# Side-chain replacements in a nanobody against GreAB

The target is transcription elongation factor GreAB from Bacteroidota, possibly a single domain of it: MIDIKKLDEDLTALVKAKIALSKLTYADNDYDKIEEELHDLEDDFQENYGEYLEEALADVHDEFCPDNDVLLPIAYLADEYVVTEDTIDVAPGHGVLVEADDFASSKVTLALAPKPTRIVLQAGNDHKEVVWKAS

The starting binder is a nanobody (VHH): EVQLVESGGGLVQAGGSLGLSCSASGLIFSKNSNGWYRQAPGKQREFVARILRNGFESYADTVKGRFTISRDNAKNTVYLQMNSLKPEDTAVYYCSSRTKGGKAYWGQGTLVTVSS

Computed backbone of the complex, before any changes:
């Protein structure tokens, strides 16, 4: 039984850590240590929630992009998020590239986002849709 | 042999309500994602509503707040409750079910006509 609130808290912490590392440079003596700590967080996240999220991602792939391999959940953490007080949203055009028949002429991405824990599909410049939410 | 069978279509006045149901043999809906699509004369089939295995519901913008998808796992049945119907909701409505691996099964469709 997965604790959905705890999952969301852990995903939030993971995404915030990833964003924070992206703002550091090699001039920061702590960069390598913080990167190692991020990898430890990713490993723990995968260990605790990986099976649950892999099943969710498989369901989304079956619906939208059945010809693409399902990756480990941590691969769906986007390179960039848009953060506000109440939300964390996937930056436009970021995520795992997939081939979706419903959007055959568009670049299509899938990404995980927290608050709440969800899978976001983006197609082209003007389509963004939550296609799964943890429950 | 897999069969999906829609029922509940008919003629209804604008502002009215109608409930559709979809029964299956040869599949278990609780193991699949399930959906409703519609096709108006001269138009492409369009998405209406979807329910994933974990119960997450999605709706087309044109029906949000008016339509509700649900699933009764004990009866192996998926429903679409349609409220506040408009003439532009007139279409043949199709039930779908998508198995693991992405194969989709479709029903024969049921006609809904909304008169102004």
């Amino acid at each position: 039984m997965i604790d959905i609130k705890k999952l969301d808290e852990d995903l939030t912490a993971l995404v915030k850590a990833k964003i924070a590392l992206s703002k550091l440079t090699y001039a920061d003596n702590d960069y390598d240590k913080i990167e190692e700590e991020l990898h430890d967080l990713e490993d723990d996240f995968q260990e605790n929630y990986g099976e649950y999220l892999e099943e969710a991602l498989a369901d989304v792939h079956d619906e939208f992009c059945p010809d693409n391999d399902v990756l480990l959940p941590i691969a769906y953490l986007a390179d960039e998020y848009v953060v506000t007080e109440d939300t964390i949203d996937v930056a436009p055009g970021h995520g795992v590239l997939v081939e979706a028949d419903d959007f055959a002429s568009s670049k299509v991405t899938l990404a995980l986002a927290p608050k709440p824990t969800r899978i976001v599909l983006q197609a082209g410049n003007d389509h963004k849709e939550v296609v799964w939410k943890a429950s | 042999e897999v069969q999906l069978v829609e029922s509940g279509g008919g003629l209804v006045q604008a502002g009215g309500s109608l409930g559709l149901s979809c029964s299956a043999s040869g599949l278990i809906f609780s193991k699949n994602s399930n959906g409703w699509y519609r096709q108006a004369p001269g138009k492409q089939r369009e998405f209406v509503a979807r329910i994933l295995r974990n119960g997450f519901e999605s709706y087309a913008d044109t029906v949000k707040g008016r339509f509700t998808i649900s699933r009764d796992n004990a009866k192996n049945t998926v429903y679409l409750q349609m409220n506040s119907l408009k003439p532009e909701d007139t279409a043949v409505y199709y039930c779908s079910s998508r198995t693991k691996g992405g194969k989709a099964y479709w029903g024969q469709g049921t006609l809904v006509t909304v008169s102004s």

Residues are numbered sequentially along each chain, not by an antibody scheme. All structures and effects here are computed predictions, with no laboratory measurement behind them.

The target site has two parts. One is a helical, largely acidic stretch containing E55, D59, V60, D62, E63 and F64. The other is a strand from E129 to K133, continuing into a loop at A134 and S135. The nanobody meets them through its binding loops, CDR1, CDR2 and CDR3. Each trial is compared with the baseline, the best design up to that point.

## Trial 1: N54Y

N54Y, in CDR2, is expected to reduce affinity sharply. Binder N54 hydrogen-bonds to the backbone of target K133, and its own backbone bonds to target S135. The variant has no reliable modelled placement, so its contacts cannot be read. A tyrosine ring may be too bulky to stand in for the small amide.

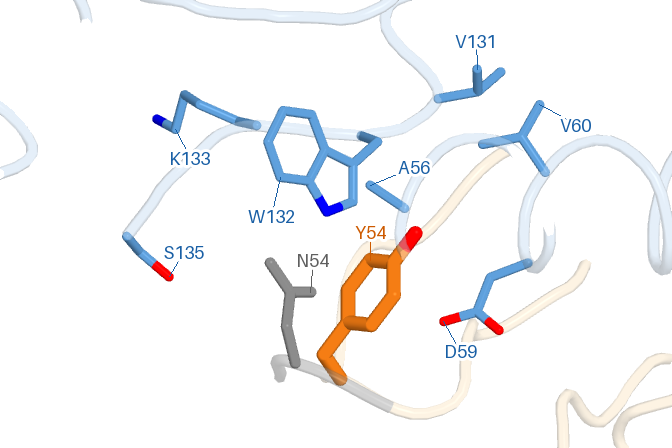
N54Y near target W132, K133 and S135, with the old side chain gray, the new one orange and target residues blue. These views use one predicted model apiece and draw its polar contacts as dashes; the text follows the consensus of the predictions, so the two can differ.

## Trial 2: R50E

R50E, in CDR2, is predicted to be severely damaging. Binder R50 lies against target E63 and F64 and forms salt bridges with target E63 and E129. Glutamate would face both acids with a like charge, which plausibly explains why no dependable complex emerges.

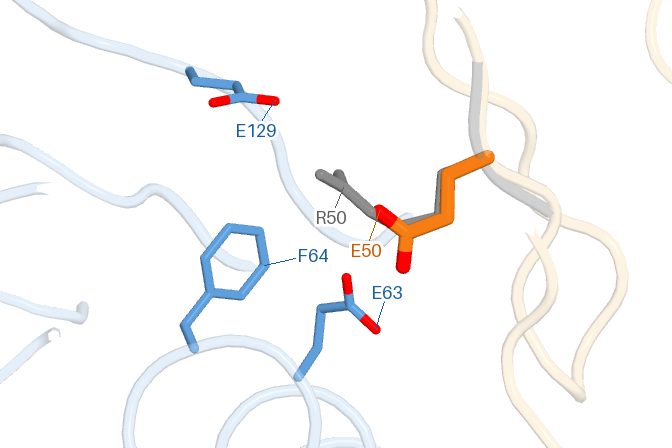
R50E, overlaid on the baseline pose, with target E63, F64 and E129.

## Trial 3: R98Q

With R98Q, in CDR3, predicted affinity is much lower. Binder R98 rests against target E63 and pairs with its charge. The variant's position on the target is uncertain. Glutamine can hydrogen-bond but is neutral, so the missing charge is a likely cause.

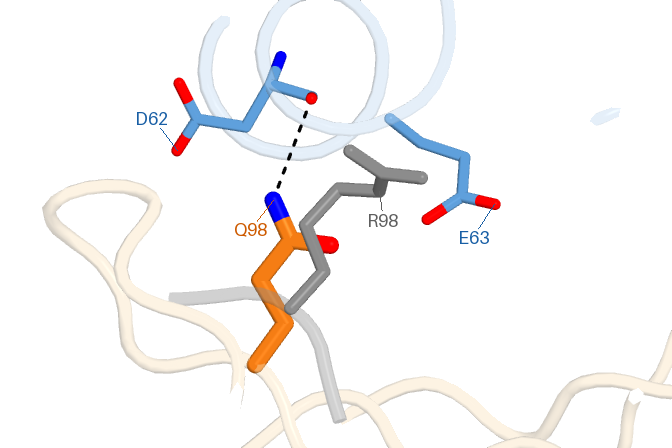
R98Q beside target D62 and E63.

## Trial 4: K100L

K100L, in CDR3, underperforms in silico. Binder K100 only grazes target E55 and D62, yet the leucine variant cannot be placed with confidence. Such light contact explains little, though lysine may attract these acids from a distance.

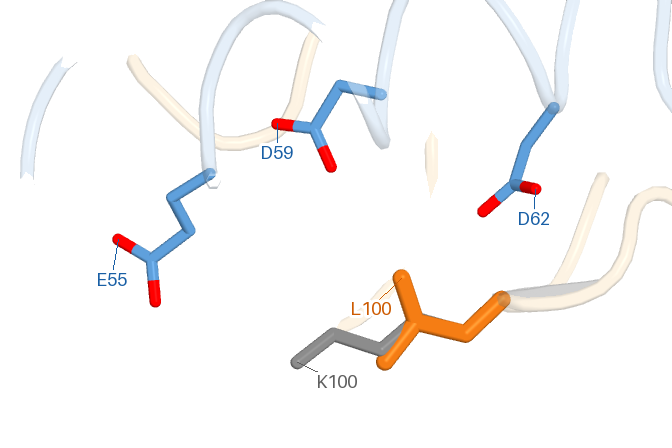
K100L near target E55, D59 and D62.

## Trial 5: F56H

The predicted effect of F56H, in CDR2, is strongly negative. Binder F56 lies along target V130, V131, W132 and K133. No trustworthy arrangement is found with histidine, whose smaller, more polar ring probably covers this strand less well.

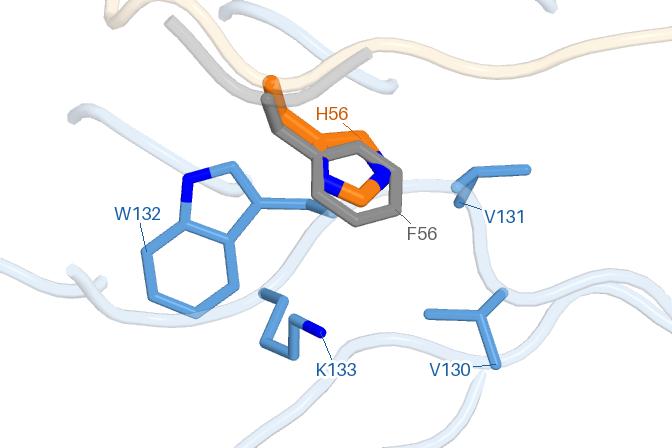
F56H along target V130 to K133.

## Trial 6: L52I

L52I, in CDR2, is expected to reduce affinity greatly. Binder L52 leans on target W132, while the variant has no well-defined binding position. Isoleucine has the same size and similar hydrophobicity but branches closer to the backbone, which suggests a problem of shape.

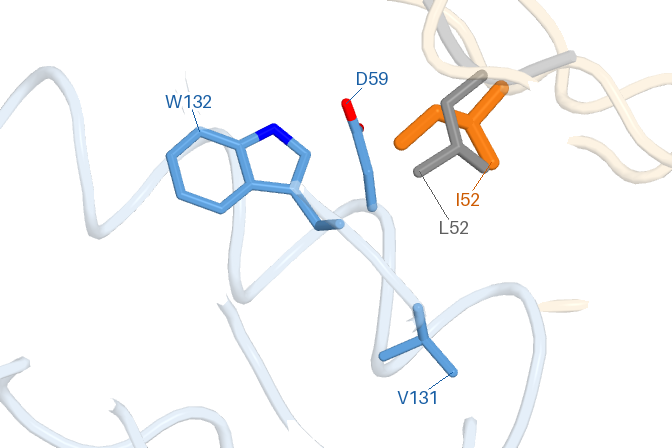
L52I near target D59, V131 and W132.

## Trial 7: R53H

R53H, in CDR2, underperforms by a wide margin in silico. Binder R53 forms salt bridges with target E55 and D59. Histidine is shorter and mostly uncharged at neutral pH, so it is unlikely to sustain them, and the modelled complex becomes unreliable.

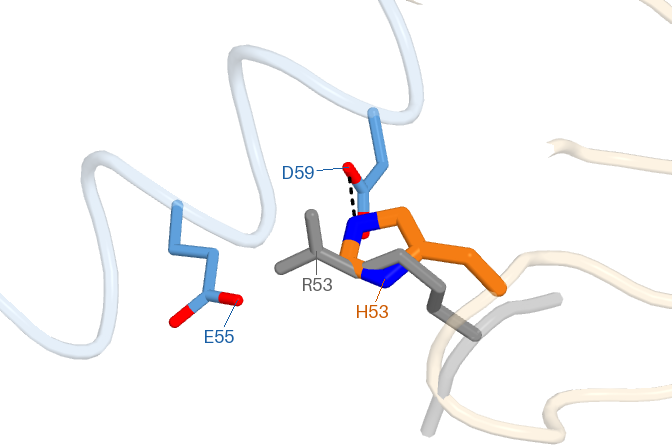
R53H facing target E55 and D59.

## Trial 8: N54D

Predicted affinity is far lower with N54D, in CDR2. The variant gives no dependable pose to compare with the baseline's hydrogen bonds to target K133 and S135. Aspartate keeps asparagine's size but loses its side-chain hydrogen-bond donor and adds negative charge near an acidic surface. Either could matter.

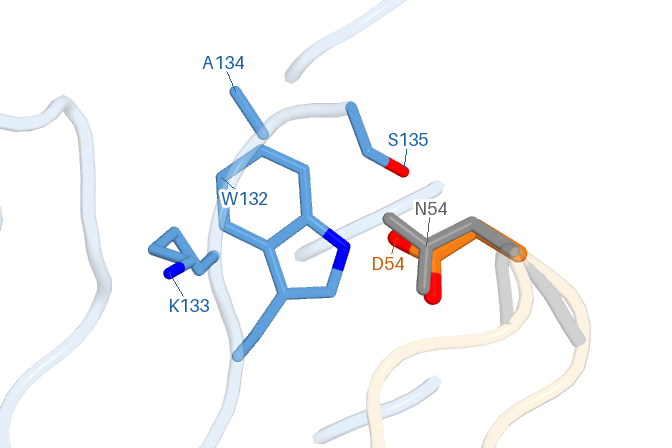
N54D, overlaid on the baseline pose, with target W132 to S135.

## Trial 9: F56R

F56R, in CDR2, is predicted to be highly damaging. The phenyl ring along target V130 to K133 is removed, and no convincing placement results. Together with the histidine variant, this suggests that the strand prefers a nonpolar partner, despite the acids nearby.

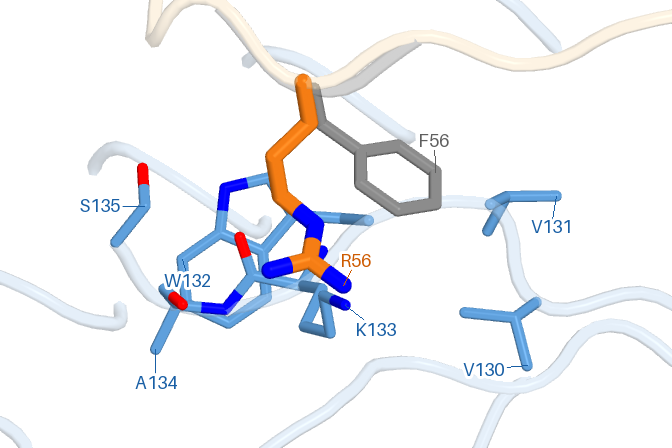
F56R, overlaid on the baseline pose, with target V130 to S135.

## Trial 10: S33N

S33N, in CDR1, is expected to enhance affinity greatly. Binder S33 hydrogen-bonds to target E63. Asparagine keeps that interaction and adds a hydrogen bond to the backbone of target D59. The longer amide appears to hold the helix at two points where serine holds one. S33N enters the baseline.

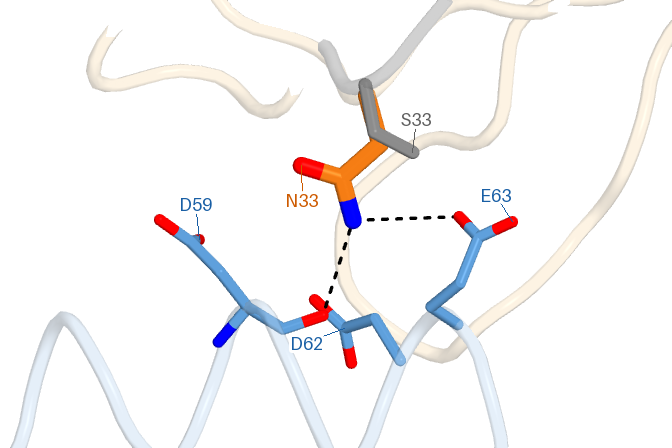
S33N beside target D59, D62 and E63.

## Trial 11: R98K

R98K, in CDR3, outperforms the baseline in silico. Lysine retains arginine's packing and salt bridge with target E63 and adds a hydrogen bond to that residue's backbone. Unlike glutamine, it preserves the charge, and its compact tip may fit better than arginine's.

CDR2 also gains contacts: binder L52 packs against target E63, binder R53 pairs with target D62, and binder N54 hydrogen-bonds to target D59. These may share in the benefit. R98K is carried forward with S33N.

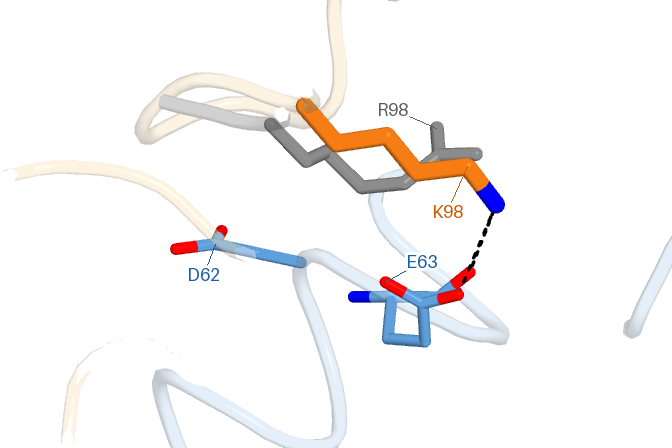
R98K beside target D62 and E63.

## Trial 12: K103V

K103V, in CDR3, is predicted to be tolerated, with essentially no change. Neither lysine nor valine makes lasting contact with the target here, so this charge seems dispensable. The baseline keeps K103.

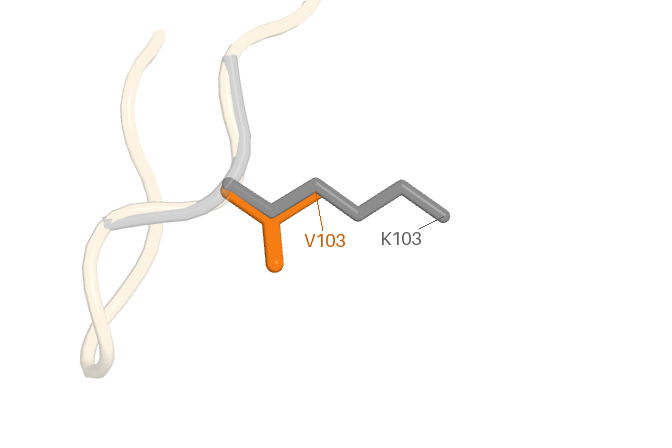
K103V, with no target residue close enough to be drawn.

## Trial 13: R53M

For R53M, in CDR2, the predicted effect is large and negative. In this baseline, binder R53 rests on target D59 and forms salt bridges with target D59 and D62. Methionine keeps the packing but loses both bridges. As with histidine, the result points to a need for positive charge.

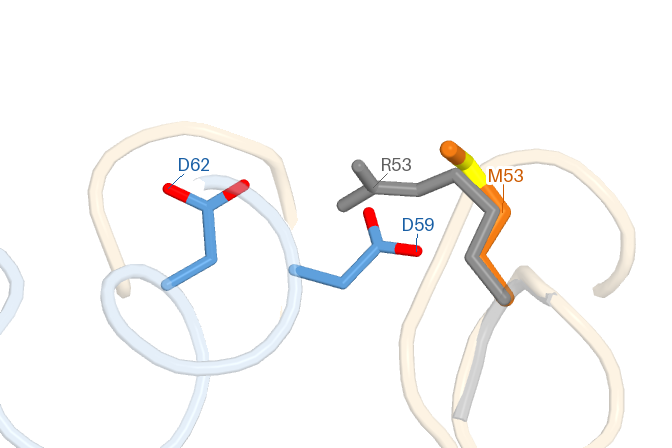
R53M facing target D59 and D62.

## Trial 14: R50V

Predicted affinity is lower with R50V, in CDR2. Valine still touches target E63 but gives up the salt bridges to target E63 and E129 and the packing on target F64. Binder L52 also loses target E63, and binder N54 loses its bond to target D59.

New contacts arise in the nanobody framework. Binder Y37 hydrogen-bonds to target E63 and packs against target D102, while binder R45 forms a salt bridge with that same aspartate. They may partly offset the losses.

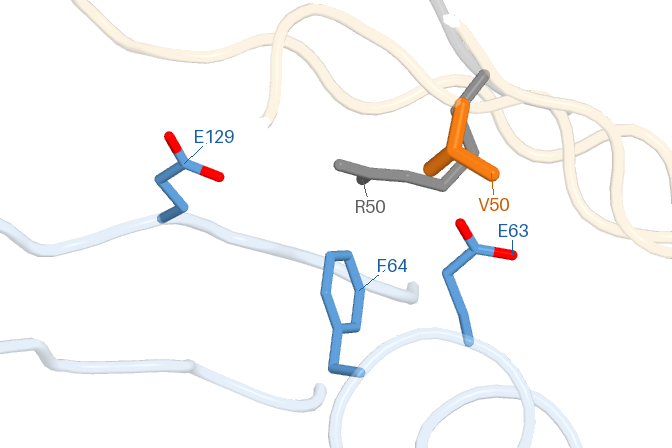
R50V with target E63, F64 and E129.

## Trial 15: K100L

K100L, now made alongside S33N + R98K, is expected to reduce affinity sharply. Lysine and leucine both just brush target D62, so direct contacts do not account for the result. Longer-range attraction or an influence on CDR3's shape could explain the losses in both backgrounds.

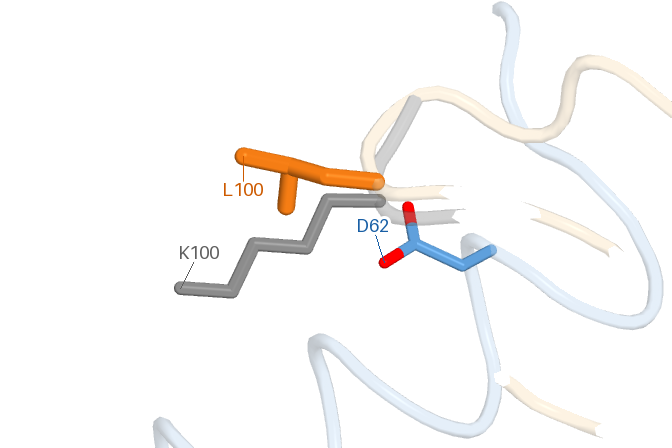
K100L near target D62.

## Trial 16: R50K

R50K, in CDR2, underperforms badly in silico. Lysine keeps the packing on target E63 and F64 and the salt bridge to E63, but loses the bridge to target E129. Binder L52 also parts from target W132, and binder N54 loses its bond to target D59.

Arginine's broad, charged tip seems suited to spanning both acids, which no replacement tried here is seen to do. Lysine fares worse than valine, so charge alone cannot explain this position.

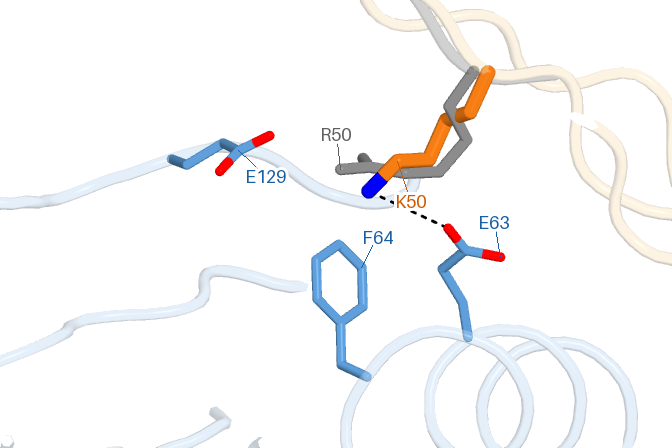
R50K with target E63, F64 and E129.

## Trial 17: L52M

L52M, in CDR2, is predicted to be advantageous. Leucine contacts target E63 and W132, whereas methionine settles against target D59 and V60. Its flexible, unbranched chain may fit the helix in a way that neither leucine nor isoleucine can.

The neighbors adjust too. Binder R53 exchanges its salt bridge with target D62 for one with target E55. Binder N54 releases target D59, packs against target W132 and regains its hydrogen bond to the backbone of target K133. L52M joins the baseline.

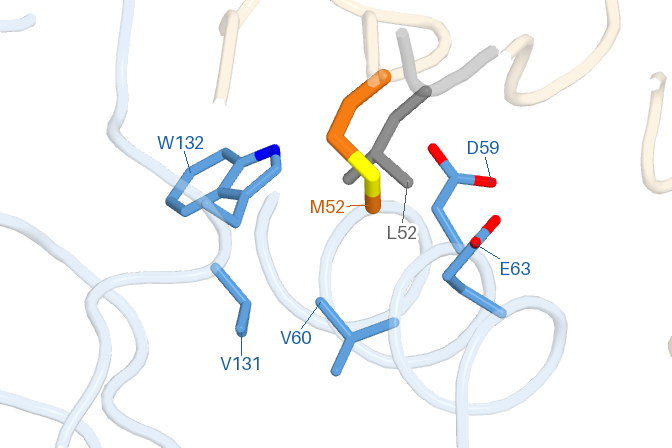
L52M among target D59, V60, E63, V131 and W132.

## Trial 18: N54D

In this baseline, the predicted effect of N54D is negative. Asparagine packs against target W132 and hydrogen-bonds to target S135 and the backbone of target K133. Aspartate trades all of this for a hydrogen bond to target W132, and binder R53 switches from target E55 back to D62. With trials 1 and 8, this suggests that the position suits a small, neutral amide.

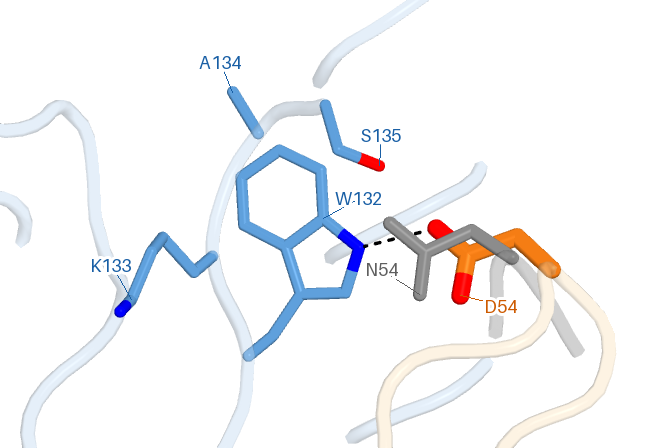
N54D beside target W132 to S135.

## The best design and what the target favors

The best design carries S33N + L52M + R98K: EVQLVESGGGLVQAGGSLGLSCSASGLIFSKNNNGWYRQAPGKQREFVARIMRNGFESYADTVKGRFTISRDNAKNTVYLQMNSLKPEDTAVYYCSSKTKGGKAYWGQGTLVTVSS

It far outperforms the starting nanobody in silico, and its interface is predicted with confidence.

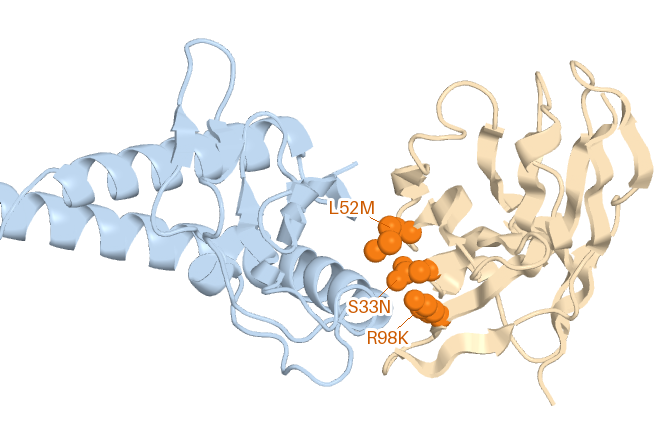
The whole final complex, with the target pale blue, the binder pale orange and the side chains that differ from the start as orange spheres.

On the acidic helix, the predictions favor positive charges of particular shapes. Binder position 50 prefers arginine, linking target E63 and E129, and binder position 53 prefers arginine, facing target E55 and D59. At binder position 98, lysine does best, engaging both the side chain and backbone of target E63. Binder K100 is worth keeping despite its faint contact, while binder position 103 tolerates valine.

Uncharged groups complete the modelled fit. Binder N33 hydrogen-bonds to target D59 and E63, binder M52 packs against target D59 and V60, and the backbone of binder G101, a position left untested, bonds to target D62. Along the target strand and loop, the predictions favor phenylalanine at binder position 56 and asparagine at 54.

In the binder, they argue against removing the charge at 50, 53, 98 or 100, and against lysine at 50, isoleucine at 52, tyrosine or aspartate at 54, and histidine or arginine at 56.